An antibody facing this site on 4-oxalocrotonate tautomerase, an enzyme from Pseudomonadota, has a mixed chemical problem to solve. Helices and loops present nonpolar side chains beside carboxylates and exposed backbone, so the binder must cover greasy surface without stranding polar groups away from water. All structures and binding outcomes here are computed, not measured.

Target sequence: MPFVRIHHPSGNDPLYPTALSKGVHRALVDVFGIPQDDYFQALTSHNAGTELIGPAEFMGITHSDDLVIIQITCAEGRTTEQKKALYEAIAENVSNDAGVPRDDVIINLVETKRENWSFGNGHAPFA

Starting antibody Fv: VH: EVKLQESGPSLVKPSQTLSLTCSVTGDSIRRGIWSWIRQFPGNRLEYMGFVSSSGYSKYNPSLKSRISITRDTSKNQYYLDLNSVTTEDTAVYYCANRFNMYWGQGTTVTVSS VL: DIELTQSPATLSVTPGNSVSISCRASQSLLDLLRVNLLFWYQQKSHESPRLLIKYASTLDSGIPSRFSGSGSGTDFTLSINSVETEDLAVYFCQQAYDDISTFGGGTKLEIK

Co-folded model of the target and the binder:
Amino acid sequence: MPFVRIHHPSGNDPLYPTALSKGVHRALVDVFGIPQDDYFQALTSHNAGTELIGPAEFMGITHSDDLVIIQITCAEGRTTEQKKALYEAIAENVSNDAGVPRDDVIINLVETKRENWSFGNGHAPFA
Amino acid sequence: EVKLQESGPSLVKPSQTLSLTCSVTGDSIRRGIWSWIRQFPGNRLEYMGFVSSSGYSKYNPSLKSRISITRDTSKNQYYLDLNSVTTEDTAVYYCANRFNMYWGQGTTVTVSS
Amino acid sequence: DIELTQSPATLSVTPGNSVSISCRASQSLLDLLRVNLLFWYQQKSHESPRLLIKYASTLDSGIPSRFSGSGSGTDFTLSINSVETEDLAVYFCQQAYDDISTFGGGTKLEIK
């Protein structure tokens, strides 16, 4: 049941955030097998360079003002191979569908135990 | 300010390839989704396809195998090639940015012997 | 393909009166984010289309407040309150639910 935070530059057109959101979700469905309706995302637009900041170069990758930071919190249990496939699918989907340069797609995956989840009313349904 | 400008021939003979250029200023085609749309006599609009920042392209199935949309990031231009044209391809051709909903001025192309 | 059916094909109106233009989609344009992926354009003679309404109901920057959009799912309406002579144009709806968009057939607004 992933929770996704997408931080992206402001000034984009009405379809850009939707294309980002759908591209990330499709990767989770296709690679992690997430049910289609398990759609939990928060999108935030930022002024590039002042509110959304990354190094101009990191580990041989050049970044621009098109930088997008995607943080995904998910349950434990996926393999390294599944995680690598997810990063690739996200980069491909958001570049093809939202036009984000692949070098500007930054992904952080955070695994948590199932008891760390509550989906409302203060309940811990997996504890 | 983003501006899109179509250029290319206004007259093309049947069976030839229609080749158009969209020149973009005020934005970089290294990002975004860059489209071609045409408008037939009688006002009907047809979305032809797009090229993304990755060079990925997707096309209207009605134009399958006849259409190619490509880009050159160093010139900040993207292109339409439409093969084997007929008189039914006579239209005003627009370049457009899908996400900003910006349209070029359009260029009229007539397919005629 | 998602078909968009606009009606009427032509409207004639006296300035100061209000009009409505219908766009019906062959399937819901409401995505999982609860966003209607439907857009309205105005095209004046010898011009390219101009975006009026995004996401079915949100007025684009710089568009006069006499324009409004409503509807959800499959049924959408563009309304022009107190039509002005400069509103003479063809109006189109567009769906962006699919990566390859489709457009309505257009509605020609004529001013009497």
């Amino acid at each position: 049941m992933p929770f996704v935070r997408i931080h992206h530059p402001s000034g984009n057109d009405p379809l850009y955030p939707t294309a980002l959101s759908k591209g990330v979700h499709r990767a989770l469905v296709d690679v992690f097998g997430i049910p289609q309706d398990d759609y939990f995302q928060a999108l935030t637009s930022h002024n590039a360079g002042t509110e959304l900041i990354g190094p101009a170069e990191f580990m041989g990758i050049t970044h621009s003002d098109d930088l997008v930071i995607i943080q995904i919190t998910c349950a434990e249990g996926r393999t390294t191979e599944q995680k690598k496939a997810l990063y690739e699918a996200i980069a491909e989907n958001v570049s093809n569908d939202a036009g984000v340069p692949r070098d500007d797609v930054i992904i952080n995956l955070v695994e948590t135990k199932r008891e760390n989840w509550s989906f409302g009313n203060g309940h811990a349904p997996f504890a | 300010e983003v501006k899109l400008q179509e250029s290319g021939p206004s007259l093309v003979k049947p069976s030839q390839t229609l080749s158009l250029t969209c020149s973009v200023t005020g934005d970089s085609i290294r990002r975004g989704i860059w489209s071609w749309i045409r408008q037939f006599p009688g006002n009907r609009l047809e979305y032809m396809g797009f090229v993304s920042s990755s060079g990925y392209s997707k096309y209207n199935p009605s134009l399958k195998s006849r259409i190619s949309i490509t880009r050159d990031t160093s010139k900040n231009q993207y292109y339409l090639d439409l093969n084997s044209v007929t008189t039914e391809d006579t239209a005003v051709y627009y370049c457009a940015n899908r996400f900003n909903m910006y349209w070029g001025q359009g260029t009229t192309v007539t397919v005629s012997s | 393909d998602i078909e968009l059916t606009q009606s009427p094909a032509t409207l004639s109106v006296t300035p100061g009166n209000s009009v409505s233009i219908s766009c019906r989609a062959s399937q819901s344009l409401l995505d999982l984010l609860r966003v209607n992926l439907l857009f309205w354009y105005q095209q004046k003679s010898h011009e390219s289309p101009r975006l009026l309404i995004k996401y079915a109901s949100t007025l684009d920057s710089g568009i006069p407040s006499r324009f409004s959009g409503s509807g959800s799912g499959t049924d959408f309406t563009l309304s022009i309150n107190s039509v002005e002579t400069e509103d003479l144009a063809v109006y189109f709806c567009q769906q962006a639910y699919d990566d390859i968009s489709t457009f309505g057939g257009g509605t020609k607004l004529e001013i009497k």

HC and LC mark the antibody's heavy and light chains, each numbered sequentially rather than by an antibody convention. Each step makes replacements in the parent sequence, the best design so far, and is compared with it.

Step 1. How do HC R31→Y and HC Y56→S affect the thermodynamic favourability of binding?

Prediction: It goes down sharply. In the parent, HC R31 in CDR-H1 forms a salt bridge with target D66 and lies against target P101, while HC Y56 in CDR-H2 covers target N96. The variant has no reliable pose, but losing both a charge pair and a broad ring is a plausible cause. The parent stays.

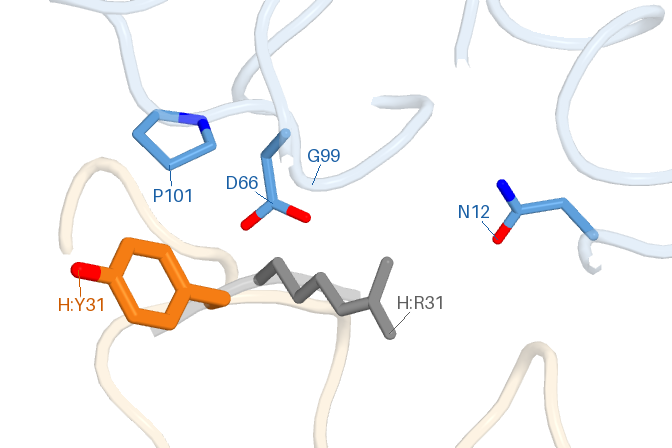
HC R31→Y near target D66 and P101, with the old side chain gray, the new one orange and target residues blue. Each close-up shows one of several predicted models, with close polar atoms joined by dashes; the text goes by what most predictions agree on, which may be fewer bonds.

Step 2. Tighter or looser binding after HC I33→Y and HC S53→T?

Prediction: Much looser. HC I33 rests on target D97 and A98 at the end of a helix, and HC S53 hydrogen-bonds to the backbone of target G99 just beyond. Both replacements add bulk and may crowd this turn, though the model cannot place the variant with confidence. Neither is kept.

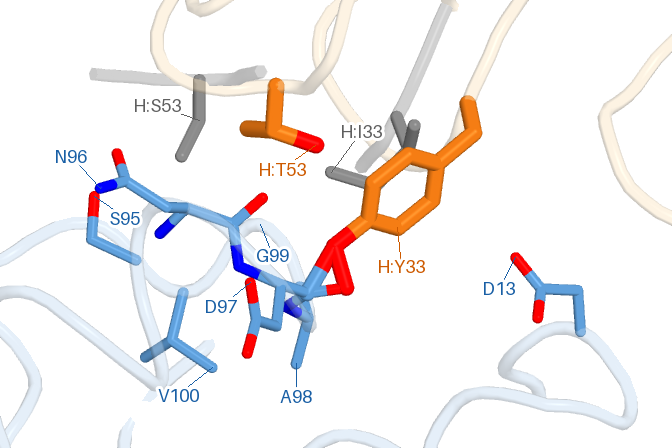
HC I33→Y and HC S53→T beside target D97, A98 and G99.

Step 3. Evaluate HC S52→T with HC S54→P: better binder, worse binder, or equivalent?

Prediction: A far worse binder. Both CDR-H2 serines meet target N96, HC S52 by packing and HC S54 through a hydrogen bond. Proline lacks the hydroxyl and constrains the backbone, while threonine adds a branch. Either could disturb the loop, and no dependable pose emerges. The serines remain.

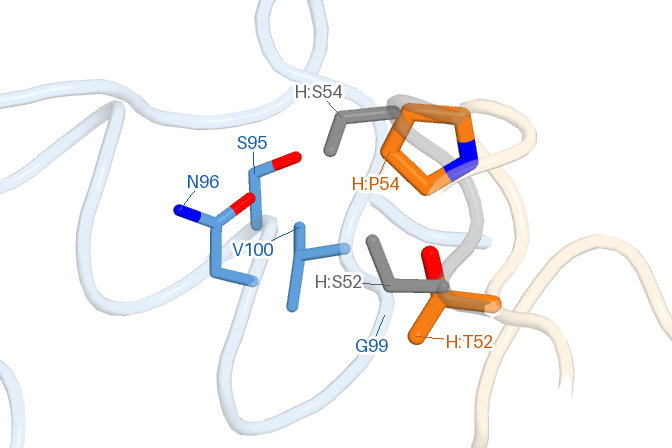
HC S54→P and HC S52→T around target S95 and N96.

Step 4. If HC S52→Q and HC F99→K went into the binder, would the complex be more or less stable?

Prediction: Much less stable. HC F99 in CDR-H3 lies against target D13 and L15. Lysine might in principle pair with the aspartate, but it is a poor substitute for a ring beside leucine. Glutamine also needs more room by target N96. The binding geometry is uncertain, and the pair is dropped.

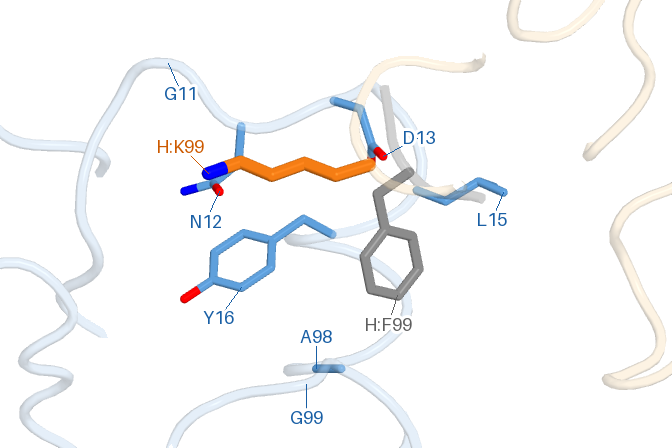
HC F99→K near target D13 and L15, with the variant laid onto the earlier design's pose.

Step 5. Do HC R98→S and LC L32→F leave the target bound more firmly than the parent sequence does?

Prediction: No, about as firmly. HC R98 only grazes target D13, and serine is similarly marginal near target D13 and L15. In CDR-L1, phenylalanine keeps the leucine's contact with target Y39 and reaches target Q36, but LC L33 loses target T18. Gain and loss may cancel. The parent is retained.

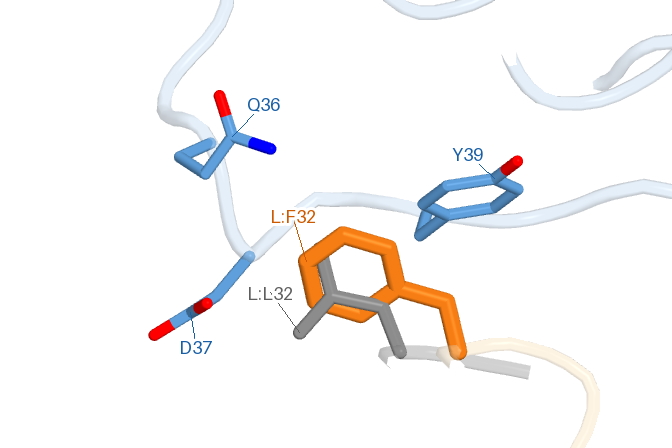
LC L32→F beside target Q36 and Y39.

Step 6. What happens to the favourability of binding with HC S53→K and LC L32→P?

Prediction: It drops steeply. Lysine puts a long, charged chain where serine bonds to the target G99 backbone. Proline may reshape CDR-L1 where leucine meets target Y39. With no trustworthy pose, these remain possibilities, and neither replacement goes forward.

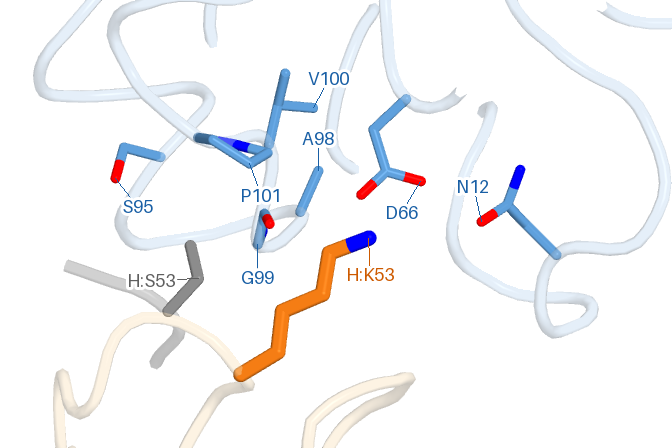
HC S53→K near target S95, G99 and P101.

Step 7. Is binding tighter or looser after HC G32→P and LC Y55→A?

Prediction: Looser. HC G32 makes a backbone-to-backbone hydrogen bond with target G99, and proline has no amide hydrogen to donate. LC Y55 in CDR-L2 packs against target P14 and L15 and bonds to their backbone. Neither new residue holds a steady contact.

The effects spread: HC S52 leaves target N96, HC S53 loses its bond to target G99, and HC R31 trades target P101 for N12 and Y16. LC L33 reaches target S21, but the new contacts evidently do not compensate. The parent stands.

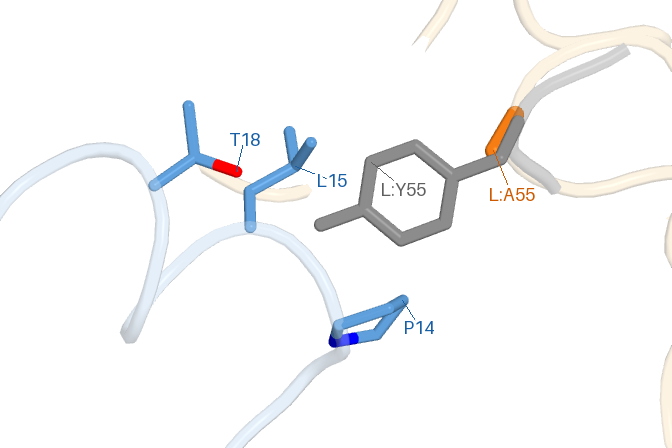
LC Y55→A opposite target P14, L15 and T18.

Step 8. Do HC S52→Y and HC R98→N make a better, worse or equivalent binder?

Prediction: A much worse one, with no convincing docked arrangement. HC R98 hardly touches target D13, and its replacement by serine was tolerated in step 5. Suspicion therefore leans toward the large ring introduced beside target N96, although this step does not isolate it. Both are discarded.

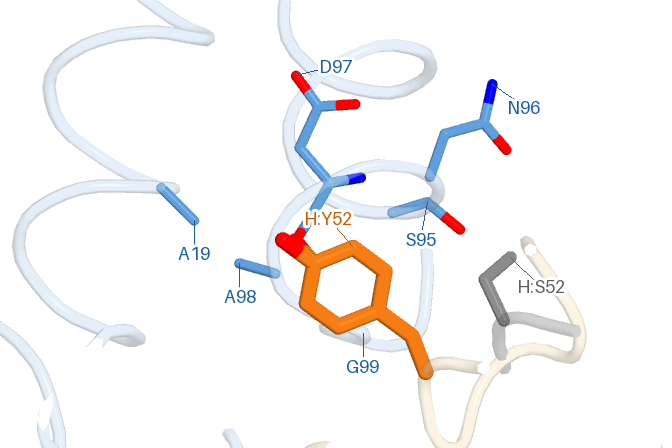
HC S52→Y near target S95, N96 and D97.

Step 9. With HC S53→Y and LC L33→V, would the complex be more or less stable?

Prediction: Far less stable. Tyrosine retains a hydroxyl but probably holds it too far out to reproduce the serine's bond to target G99. Valine shortens a side chain that spans target T18 and Y39. The model settles on no clear pose, and the parent carries on.

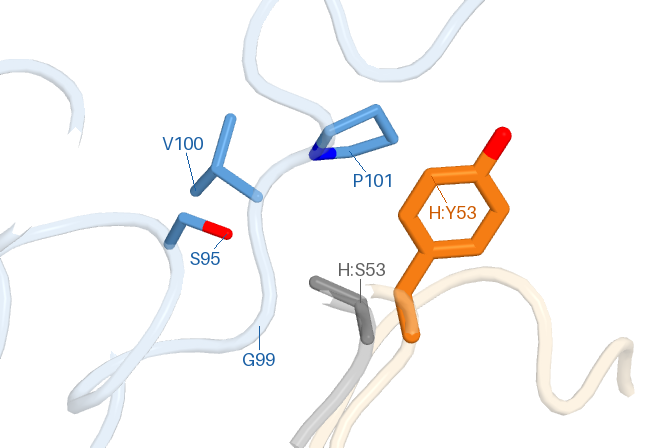
HC S53→Y beside target G99, V100 and P101.

Step 10. Is the target held more firmly with LC D31→A and LC L32→I?

Prediction: Yes, more firmly. Alanine gives up the aspartate's salt bridge with target K22 and only brushes target T18, while isoleucine maintains the contact with target Y39. LC L33 gains target P17, and LC Y55 now packs against and hydrogen-bonds to target D13. Meanwhile, HC F99 loses target D13, and LC F39 and LC K54 lose target P14.

A salt bridge can be worth little once the cost of shedding water is paid, so the new fit may outweigh it. Both replacements enter the parent sequence.

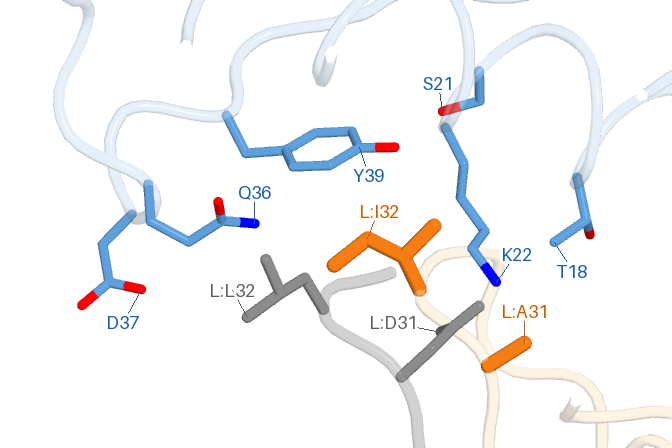
LC L32→I and LC D31→A near target T18, K22 and Y39.

Step 11. How does binding favourability respond to HC R31→N and LC Y55→H?

Prediction: It falls a long way. Asparagine still touches target D66 and P101, but a neutral hydrogen bond to the aspartate replaces the salt bridge. Histidine keeps target P14 and loses both the packing and the hydrogen bond with target D13. HC S52 also loses a bond that it makes to the target S95 backbone in this parent. Similar chemistry with shorter reach seems insufficient, and neither replacement is adopted.

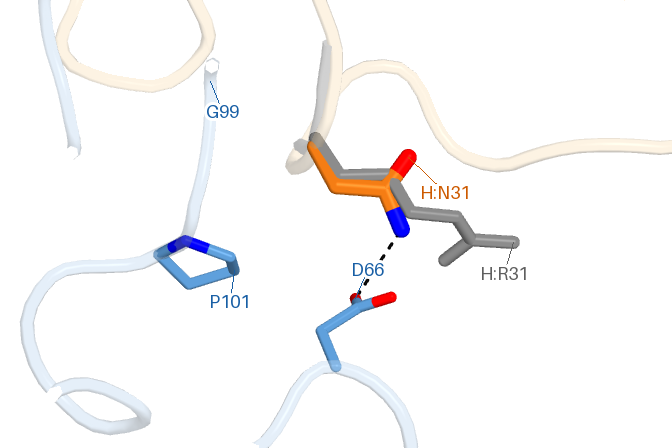
HC R31→N beside target D66 and P101.

Step 12. Tighter or looser with HC S53→L and HC F99→V?

Prediction: Looser by a wide margin. HC F99 now nestles among target L15, Y16 and A98, a nonpolar patch that valine probably cannot fill. Leucine at HC 53 has no hydroxyl for target G99. The variant's placement is unresolved, and the parent is unchanged.

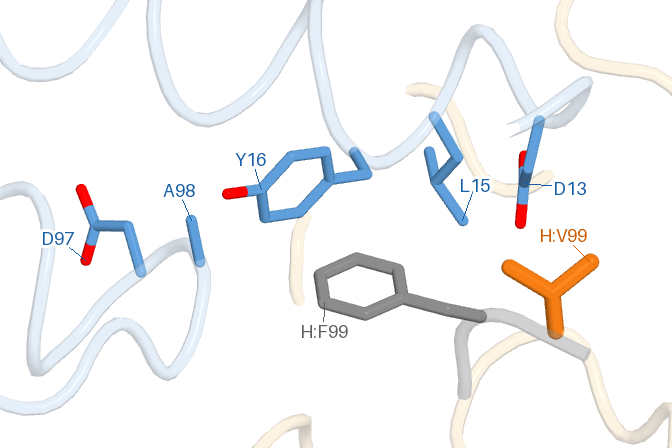
HC F99→V near target L15, Y16 and A98, with the variant superposed on the earlier design's pose.

Step 13. How does HC S52→N with HC S53→F rate: better, worse or equivalent?

Prediction: Far worse. These serines hydrogen-bond to the backbone of target S95 and G99, respectively. Such bonds call for a close approach, which an amide and a phenyl ring may obstruct. No reliable structure is available to check this, and the pair is rejected.

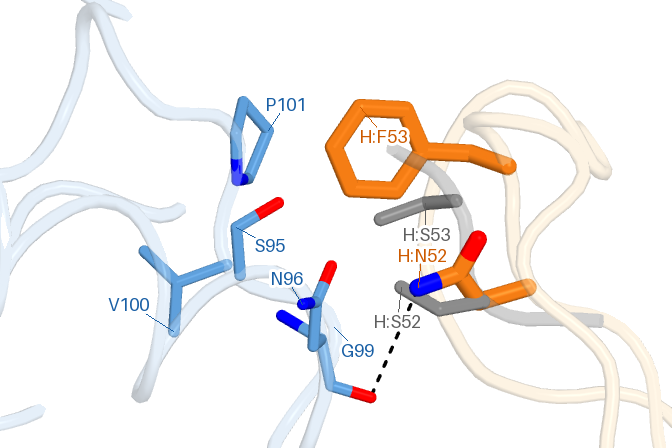
HC S53→F and HC S52→N around target S95, N96 and G99.

Step 14. Would HC F50→M and HC S52→Y make the complex more or less stable?

Prediction: Much less stable, with the pose left in doubt. HC F50 in CDR-H2 only skims target N96, so it has little direct contact to lose. Tyrosine at HC 52 has now fared badly with different partners, which points toward crowding near target S95 and N96. The parent is kept.

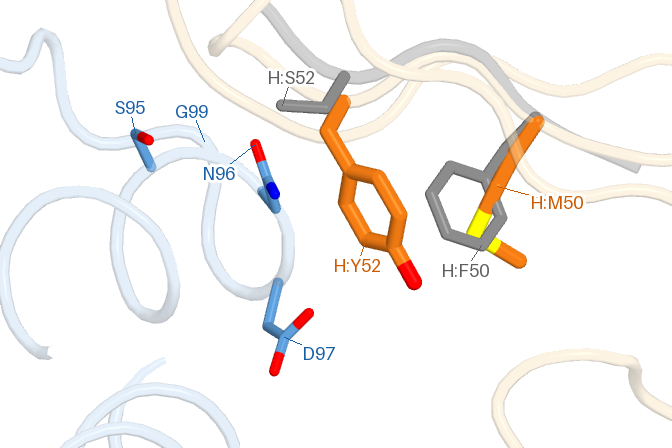
HC S52→Y and HC F50→M near target S95 and N96, with the variant overlaid on the earlier design's pose.

Step 15. Do LC V35→Y and LC N36→Q give a firmer hold on the target?

Prediction: Yes, a firmer one. At LC 35 in CDR-L1, both valine and tyrosine lie against target P14, while neither residue at LC 36 makes a lasting contact. Aromatic rings often stack well on proline, which may help, but the contacts alone do not explain the gain. Both replacements are carried forward.

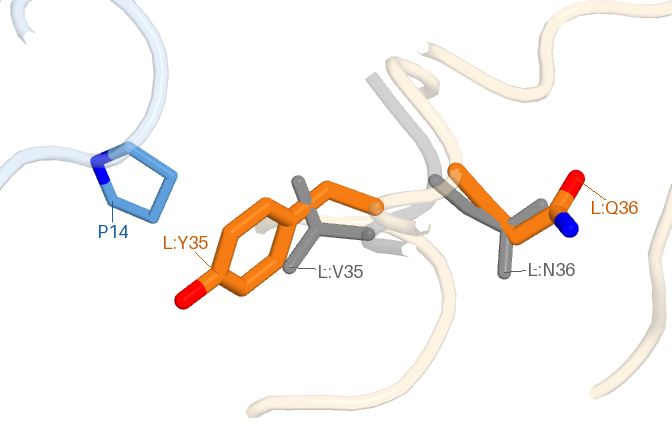
LC V35→Y and LC N36→Q near target P14.

Step 16. Does binding become more or less favourable with HC S52→L and HC F99→W?

Prediction: Much less favourable. In this parent, HC S52 bonds to the backbone of target S95 and N96, which a leucine side chain cannot do. Tryptophan stays aromatic but may be too large for the space among target L15, Y16 and A98. The model finds no credible pose, so neither is retained.

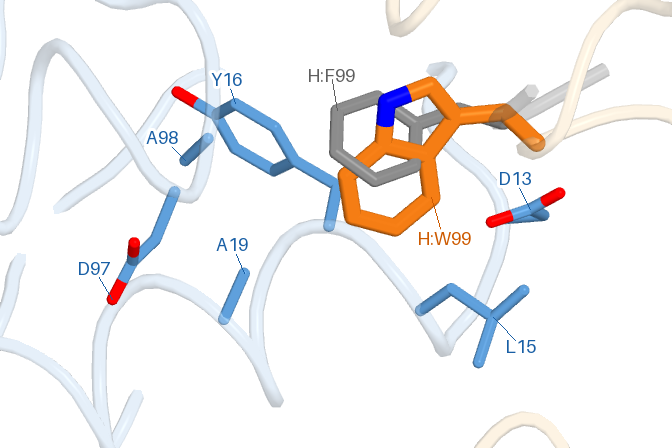
HC F99→W among target L15, Y16 and A98.

Step 17. Tighter or looser binding after HC F50→N and LC F39→M?

Prediction: Tighter. Both positions actually lose contact: asparagine gives up the light touch on target N96, and methionine barely reaches target L15, where phenylalanine packed. Elsewhere, HC K58 gains a salt bridge with target D97, and LC Y55 settles against target L15. HC R30 loses a salt bridge with target D66, and HC S52 loses its bond to the target N96 backbone. Removing the rings may let neighbouring side chains fit better. Both replacements are kept.

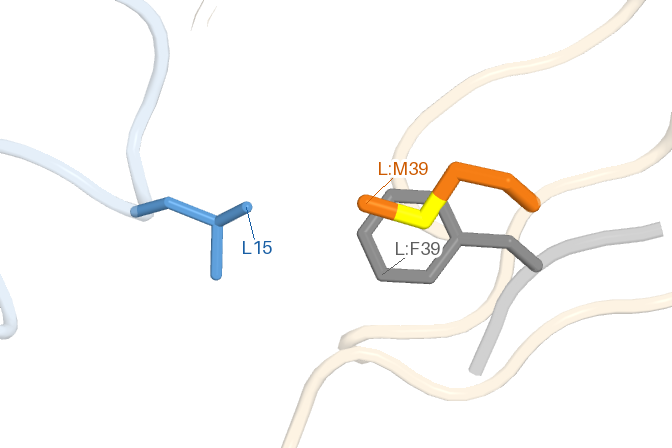
LC F39→M beside target L15.

The best design overall carries HC F50→N with LC D31→A, L32→I, V35→Y, N36→Q and F39→M. It is predicted to bind far better than the start, with a confidently modelled interface.

Final sequence: VH: EVKLQESGPSLVKPSQTLSLTCSVTGDSIRRGIWSWIRQFPGNRLEYMGNVSSSGYSKYNPSLKSRISITRDTSKNQYYLDLNSVTTEDTAVYYCANRFNMYWGQGTTVTVSS VL: DIELTQSPATLSVTPGNSVSISCRASQSLLAILRYQLLMWYQQKSHESPRLLIKYASTLDSGIPSRFSGSGSGTDFTLSINSVETEDLAVYFCQQAYDDISTFGGGTKLEIK

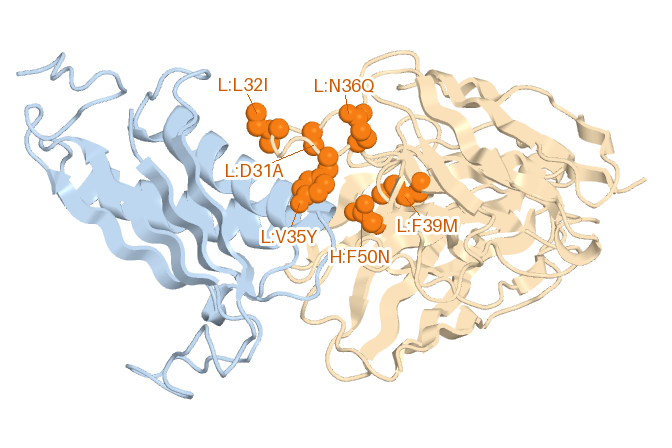
The whole final complex, with the target pale blue, the binder pale orange and side chains that differ from the start as orange spheres.

Because replacements came in pairs, preferences at single positions are inferences. At target S95 to G99, the predictions favor a close approach by small residues: HC G32 for its backbone hydrogen bond, and serines at HC 52, 53 and 54. HC I33 and HC Y56 add packing on target A98 and N96. Target L15, Y16 and A98 appear to suit a phenylalanine at HC 99, and target D13, P14 and L15 a tyrosine at LC 55.

The predictions also favor positive partners for target D66 and D97, supplied by HC R31 and HC K58. In CDR-L1, they favor nonpolar or aromatic cover from LC I32 on target Y39, LC L33 on target P17 and T18, LC Y35 on target P14 and LC L37 on target L15. The salt bridge to target K22 appears dispensable.

They argue against enlarging HC 52 or 53, resizing the ring at HC 99, shortening HC 31 or LC 55, and putting proline into the contact loops. The modelled gains come instead from changes in CDR-L1 and at peripheral HC 50, with the central residues left in place.